# Fitting a minibinder to an ArsR regulator

This site on an ArsR DNA-binding transcription regulator from Corynebacterium mixes leucines and phenylalanines with charged and polar side chains, mostly on helices. A binder has to shield the greasy groups from water while leaving the polar ones either solvated or paired.

The target sequence was: MIESAAKHDCCSLGPGLLSPQSAQRYAQLFKVLADPIRLQLLSHIADTGCDPLTVNELTERTGLSQSTVSHHLGKLTEAGLLEKKRQGRFVTHTVVAPTFRDLCSVLSLG

The starting 78-residue minibinder was: SERERANREMERAFRDLAQATREARRQGKLSPGDKWPIDIGTAFANFVLARPNEVPLDFQRAATDFLNALRDYIRSRL

Folding the sequences together gives this model.
């Protein structure tokens, strides 16, 4: 009998959470996250409590060009880490919380 | 072997990240948004290093690249 429901806090999660398909998915997510500019953008979005931010707001906060910000947000959106939404004439990006929760659950230590 | 080298690279990346994080904290250069990637990187490094031969090598290498990118991101503020 596993006390799994009460103690899912260690790294040994068994094959179901690190199946070959899950491991490949997480490796792809890590590859997208392995970029200092994309980490900077995500940090700014997380600073606002994951409120939607426009490209212009991110350009202002980071000092990066608009084309650079838009490119990296596209990569994050393609990977499922951000969701692009239209708000009138503006496009915003919000964090896809379930994706981050899945990543944290693979890596949970407590 | 490739696995032993990958393990040493991940250990170095984790150590470098910890050092950069400590320095950034000392200088007051960490923001609340930095917590999630540091926590994820720390948890993953501990997970893999406790199980040095149990995760696919490509997965470990991608995570090591993430740790190094995170180190560089934090260092850019110093």
């Amino acid at each position: 009998m596993i006390e799994s429901a009460a103690k899912h806090d260690c790294c040994s999660l068994g094959p179901g959470l690190l199946s070959p398909q899950s491991a490949q998915r997480y490796a792809q997510l890590f590859k997208v996250l392995a970029d200092p500019i994309r980490l900077q953008l995500l940090s700014h979005i997380a600073d606002t409590g994951c409120d939607p931010l426009t490209v212009n707001e991110l350009t202002e906060r980071t000092g990066l060009s608009q084309s650079t910000v838009s490119h990296h947000l596209g990569k994050l959106t393609e990977a499922g880490l951000l969701e692009k939404k239209r708000q009138g004439r503006f496009v915003t990006h919000t964090v896809v919380a379930p994706t981050f929760r899945d990543l944290c659950s693979v890596l949970s230590l407590g | 072997s490739e696995r032993e080298r990958a393990n040493r690279e991940m250990e170095r990346a984790f150590r470098d990240l910890a050092q950069a994080t400590r320095e950034a904290r000392r200088q007051g250069k960490l923001s609340p948004g930095d917590k999630w990637p540091i926590d994820i990187g720390t948890a993953f490094a501990n997970f893999v290093l406790a199980r040095p031969n149990e995760v696919p090598l490509d997965f470990q290498r991608a995570a090591t690249d993430f740790l190094n990118a995170l180190r560089d991101y934090i260092r850019s503020r110093l």

Nothing here was measured; structures and binding effects alike were computational predictions. Each step mutated the working design, meaning the best so far, and was compared with it. Residues introduced by the word "target" belong to the regulator, and all others to the binder.

## Step 1: F59A

F59, in helix 3, lay against target L18, Y26, A27 and F30. The computed call for F59A was that binding stayed about flat, and it was not kept. Alanine reached only target A27, but a new salt bridge between D58 and target K31 may have offset the loss.

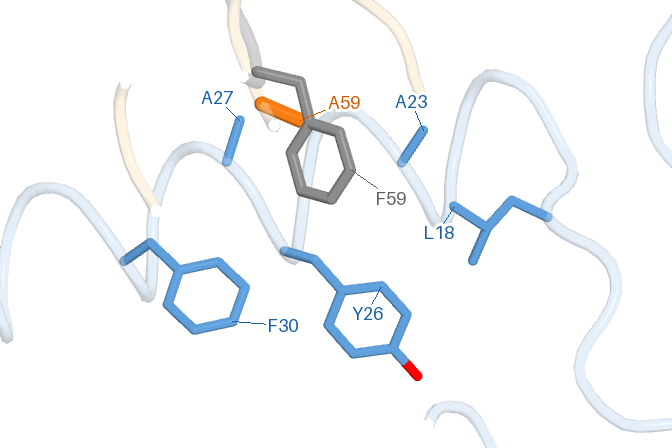
F59A near target L18, Y26 and F30, with the old side chain gray, the new one orange and target residues blue. Only one of the repeated predictions is pictured each time, with dashes for its possible hydrogen bonds; the description keeps to bonds found in a majority of the models.

## Step 2: F44A

F44, in helix 2, rested on target F30 and L107. F44A was predicted to enhance affinity greatly and entered the working design. Alanine kept both contacts, and F47 now also reached target L107. The ring had probably been too bulky to let the helix settle.

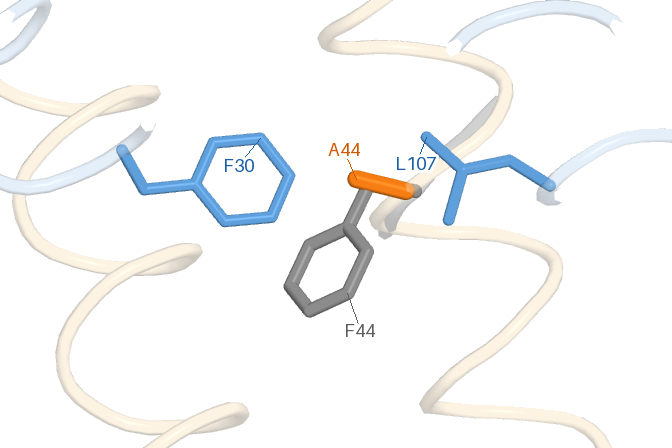
F44A beside target F30 and L107.

## Step 3: D65R

D65, in helix 3, only grazed target A34. What D65R did, basically, was leave predicted binding as it was, so aspartate stayed. Arginine merely brushed target K31 and A34, perhaps too peripherally for the charge reversal to matter.

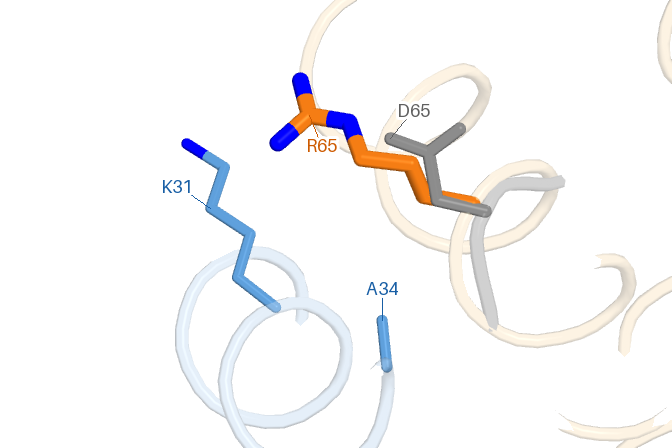
D65R beside target K31 and A34.

## Step 4: F59Y

F59 now touched target L18, Y26 and F30. F59Y was expected to weaken the complex greatly and was dropped. Tyrosine retained only target F30, which suggests that its hydroxyl fitted poorly in this nonpolar pocket. Burying a hydroxyl is costly without a hydrogen-bond partner.

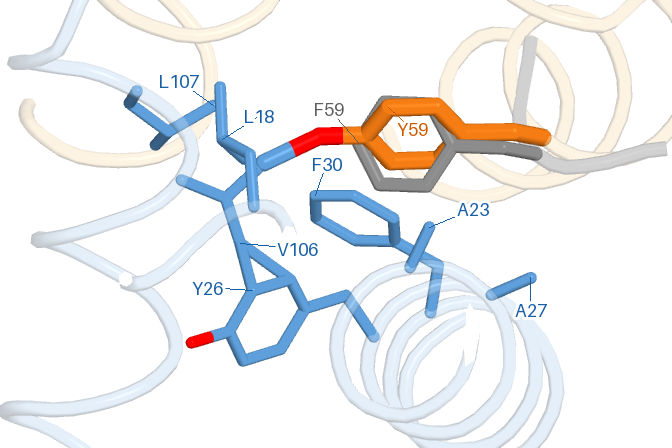
F59Y among target L18, Y26 and F30.

## Step 5: F59A

The same ring, against target L18, Y26 and F30, was again cut back, this time with A44 present. Against the working design, F59A likely lost heavily on predicted binding. Alanine touched only target A23, and S31 lost its hydrogen bond to target D47.

Compare step 1: the same mutation fared differently in a different background. Filling this pocket may have paid only once the bulk at position 44 was gone.

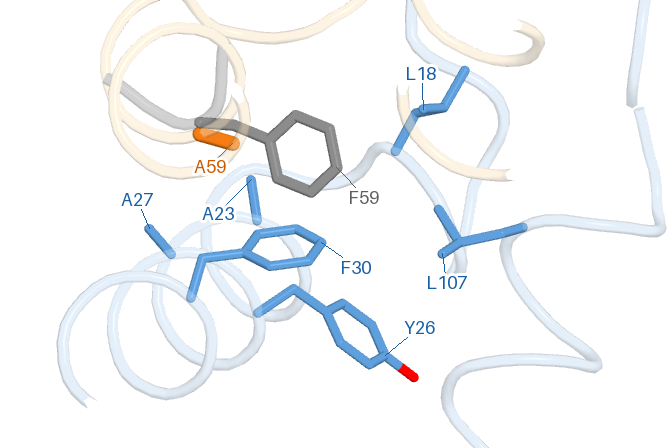
F59A among target L18, A23, Y26 and F30.

## Step 6: A62M

A62, in helix 3, sat against target A27 and K31. With A62M, modelled binding deteriorated. Methionine touched the same two residues, so its extra length probably crowded the helices without finding a new partner.

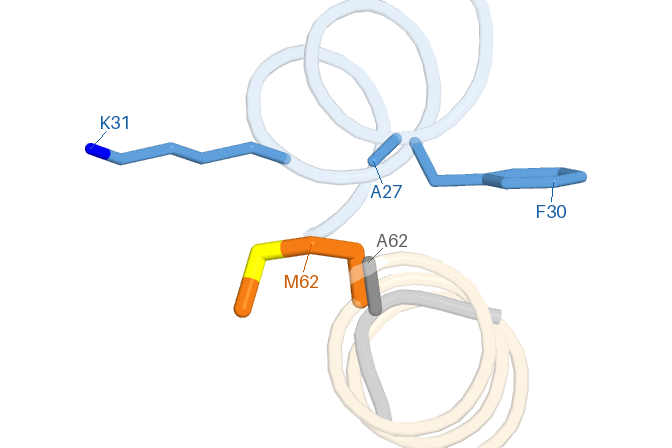
A62M beside target A27 and K31.

## Step 7: Y73I

Y73, in helix 3, covered target P36, L39 and Q40 and hydrogen-bonded to target S43. The call for Y73I was that predicted binding went sharply down. Isoleucine held only target L39 and Q40, and S31 also lost its bond to target S43. This partly polar patch apparently suited tyrosine's combination of broad ring and hydroxyl.

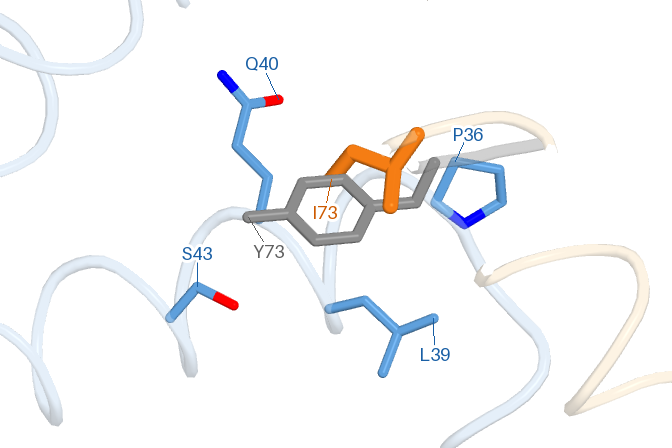
Y73I near target P36, L39, Q40 and S43.

## Step 8: A69G

A69, in helix 3, met target A34, D35 and P36, where a loop enters a helix. A69G was computed to be roughly affinity-neutral and was not adopted. Glycine only skimmed target A34, P36 and L39, implying that the methyl group had contributed little.

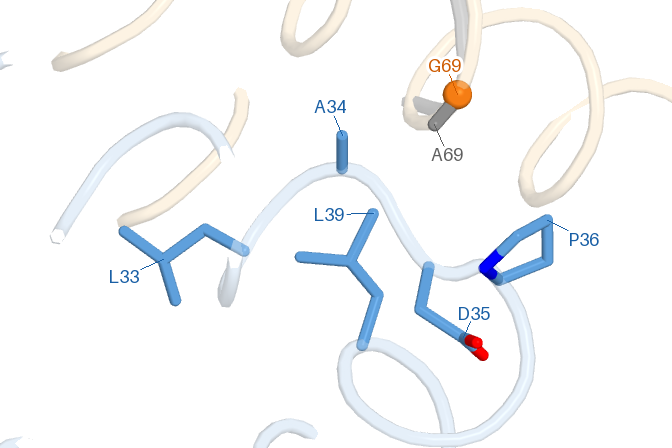
A69G near target A34, D35 and P36.

## Step 9: F66A

F66, in helix 3, pressed on target F30 and L33. In essence, F66A reduced predicted binding. Alanine still touched both and added target A34, so the contacts alone did not explain the result. A methyl group presumably buried less surface than the ring.

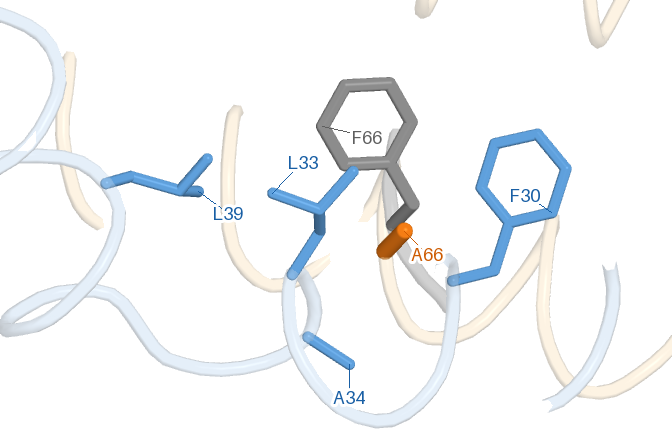
F66A beside target F30, L33 and A34.

## Step 10: A62I

A62, facing target A27 and K31, was next given a branched side chain. A62I was expected to weaken the complex substantially. Isoleucine added target F30, but A63 lost that contact, and both F47 and F59 lost target L18. As with methionine, the gap seemed too narrow, and branching near the backbone may have been especially hard to accommodate.

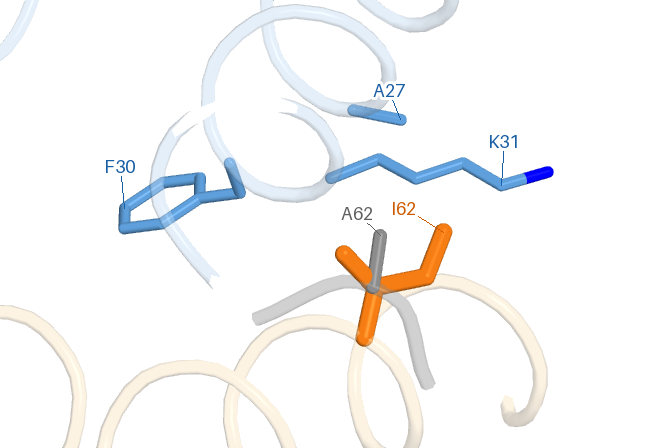
A62I beside target A27, F30 and K31.

## Step 11: A69R

A69, against target A34, D35 and P36, was replaced by a long, positively charged residue. Against the working design, A69R likely lost on computed binding. Arginine kept only target A34 and made no salt bridge with target D35. It was probably too long to use the neighbouring charge.

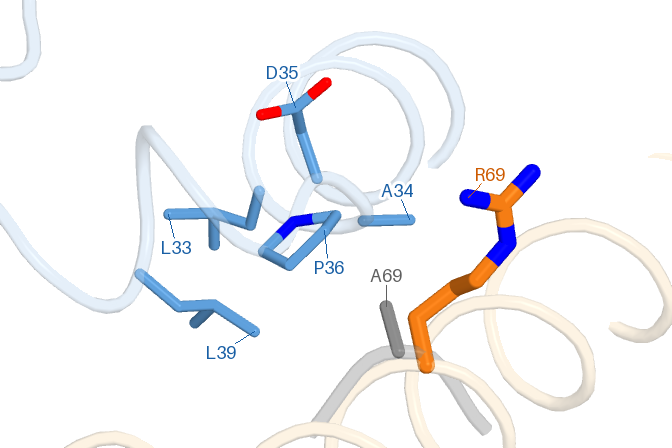
A69R near target A34, D35 and P36.

## Step 12: P56G

P56, in the loop before helix 3, lightly touched target A23. With P56G, modelled binding remained essentially unchanged, and proline stayed. Glycine made no lasting contact, and W36 slipped off target L42. The proline's rigidity seemed dispensable in this background.

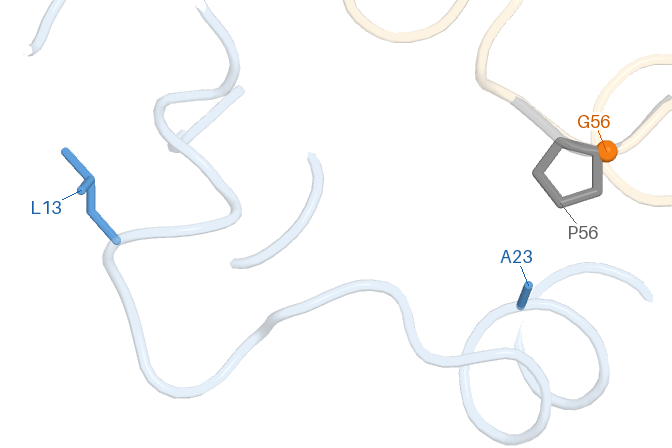
P56G near target L13 and A23.

## Step 13: R51H

R51, a loop residue, had no stable contact with the target. The prediction for R51H was that binding stayed about flat, so it was set aside. Histidine found no stable partner either, which probably explains the indifference.

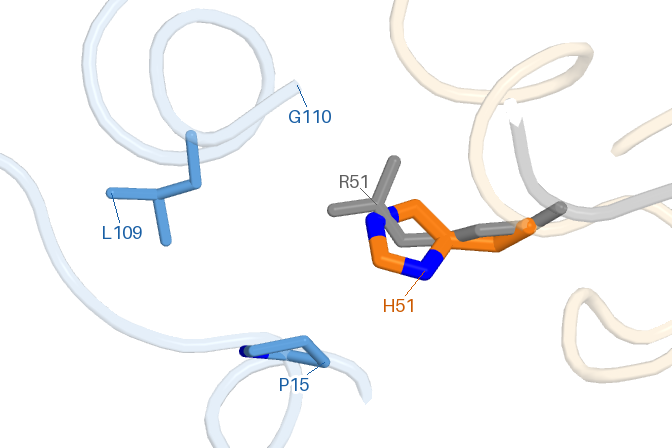
R51H near target P15, L109 and G110.

## Step 14: A69V

A69, still on target A34, D35 and P36, was enlarged modestly. A69V was modelled as about affinity-neutral and was not carried forward. Valine kept target A34 and D35. Taken with glycine and arginine, this suggested room for small residues, with little preference among them.

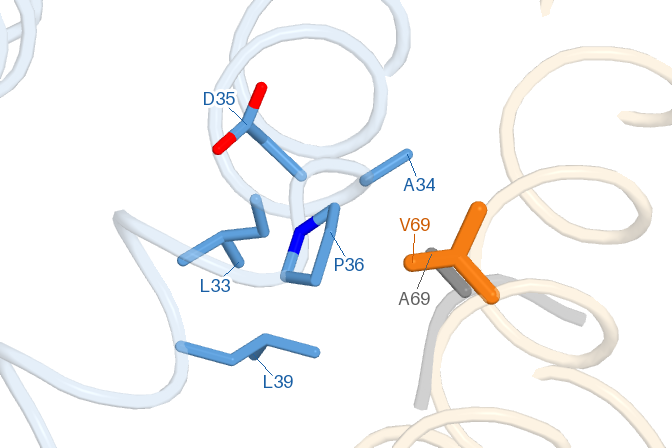
A69V near target A34, D35 and P36.

## Step 15: A43K+D58L

A43, in helix 2, touched target L107, while D58, in helix 3, formed a salt bridge with target K31. What the pair did was boost predicted binding, and both mutations joined the working design.

K43 stayed on target L107, plausibly through the hydrocarbon part of its side chain. L58 gave up the salt bridge to lie against target Q24 and A27, and P56 settled onto target A23. Added packing can outweigh an exposed ion pair, but neither mutation was tried alone, so neither can take the credit.

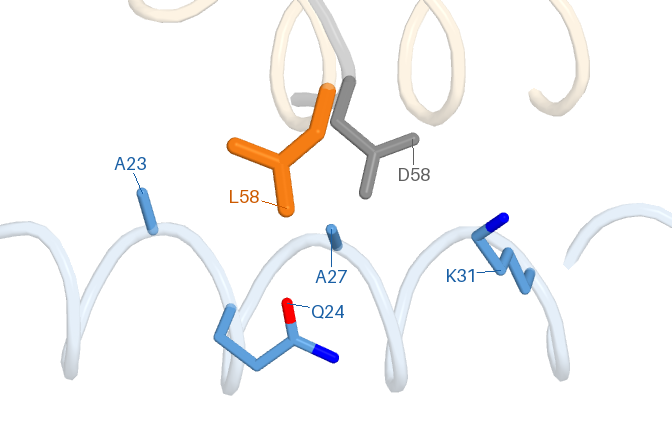
D58L near target Q24, A27 and K31.

## Step 16: F59L

F59 now contacted target L18, A23, Y26, F30 and L107. F59L was expected to leave the complex about as stable, and phenylalanine was retained. Leucine met target Y26, A27 and F30. With A44 present, the pocket apparently needed nonpolar bulk, though not necessarily a ring.

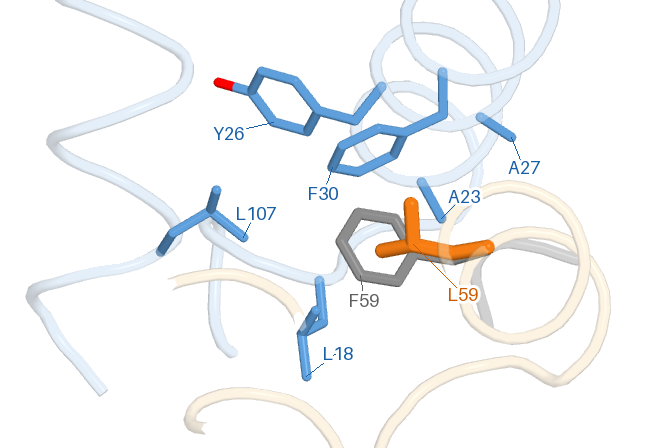
F59L among target L18, Y26, A27 and F30.

## Step 17: S31K+P56W

Of these two loop residues, S31 hydrogen-bonded to target S43 and D47, and P56 rested on target L18 and A23. Against the working design, the pair likely lost on predicted binding.

Lysine only brushed target S43, H44 and D47, tryptophan lay on target P20 and A23, and L58 left target A27. Losing the serine's bonds is a plausible cause, but it cannot be separated from the tryptophan's bulk.

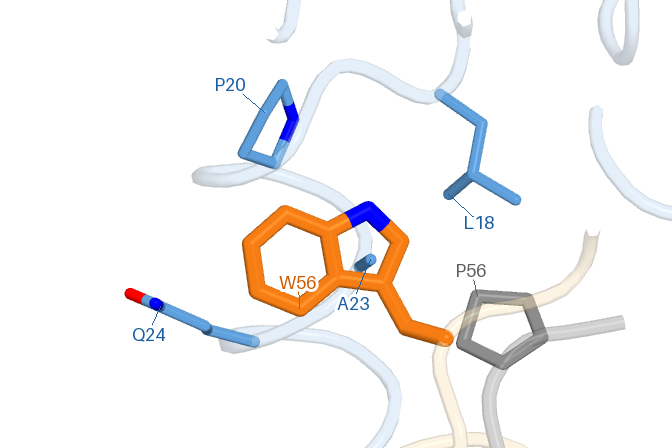
P56W near target L18, P20 and A23.

## Step 18: A44V+A69Y

A44 touched target F30 and L107, and A69 touched target A34, D35 and P36. With both enlarged, computed binding deteriorated severely.

Valine kept its partners, while Y69 lost target D35. Y73 came off target P36, and R51 lost a hydrogen bond to the backbone of target G110. Larger residues had already fared poorly at both positions, so either mutation, or both, could have caused crowding.

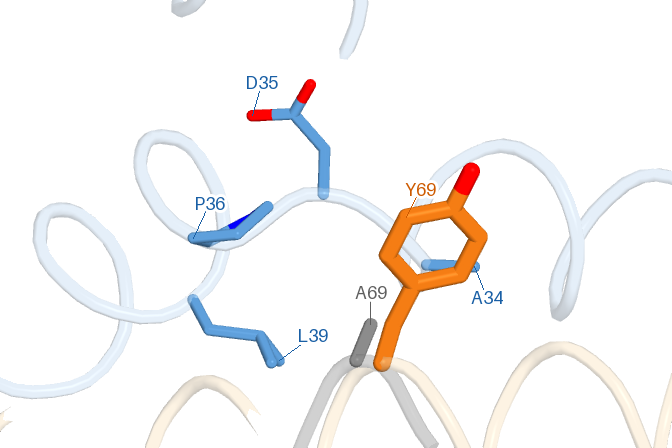
A69Y near target A34, D35 and P36.

## Step 19: P37L

P37, in helix 2, scarcely reached target L39. The call for P37L was that predicted binding went up, and it was kept. Leucine nestled against target L39, L42 and S43. W36 gained target A46 and V95, and D34 added a backbone hydrogen bond with target S43, although I40 and F47 shed some contacts. Leucine probably filled unused space, and it also restored the backbone NH that proline lacks.

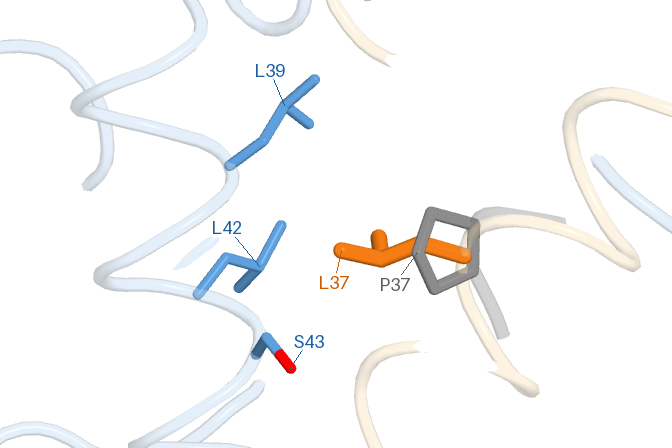
P37L beside target L39, L42 and S43.

## The resulting design: P37L+A43K+F44A+D58L

The best design overall was: SERERANREMERAFRDLAQATREARRQGKLSPGDKWLIDIGTKAANFVLARPNEVPLLFQRAATDFLNALRDYIRSRL

It was predicted to bind far better than the start, and its interface was modelled with confidence.

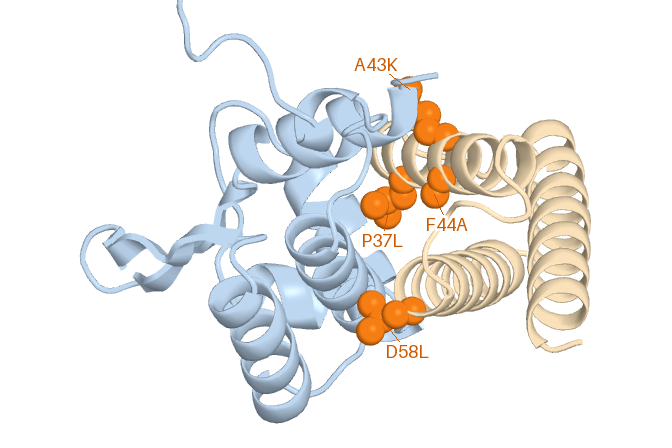
The whole final complex, with the target pale blue, the binder pale orange and the side chains of P37L+A43K+F44A+D58L as orange spheres.

## What this target wants

The predictions favored a mostly nonpolar face built from helices 2 and 3. Helix 3 carried the large anchors: phenylalanine or leucine at 59 and phenylalanine at 66 around target F30, and tyrosine at 73 across target P36, L39 and Q40. On helix 2, leucine at 37 suited the patch at target L39 and L42, beside W36. K43 and L58 were favored as a pair. At the polar edge, S31, G33 and D34 supplied hydrogen bonds to target S43 and D47, though none was tested alone.

Between the anchors, the predictions favored small side chains: alanine at 44 and 62, and glycine, alanine or valine at 69. They argued against large residues at those three positions, a tyrosine hydroxyl at 59, and cutting the anchors short.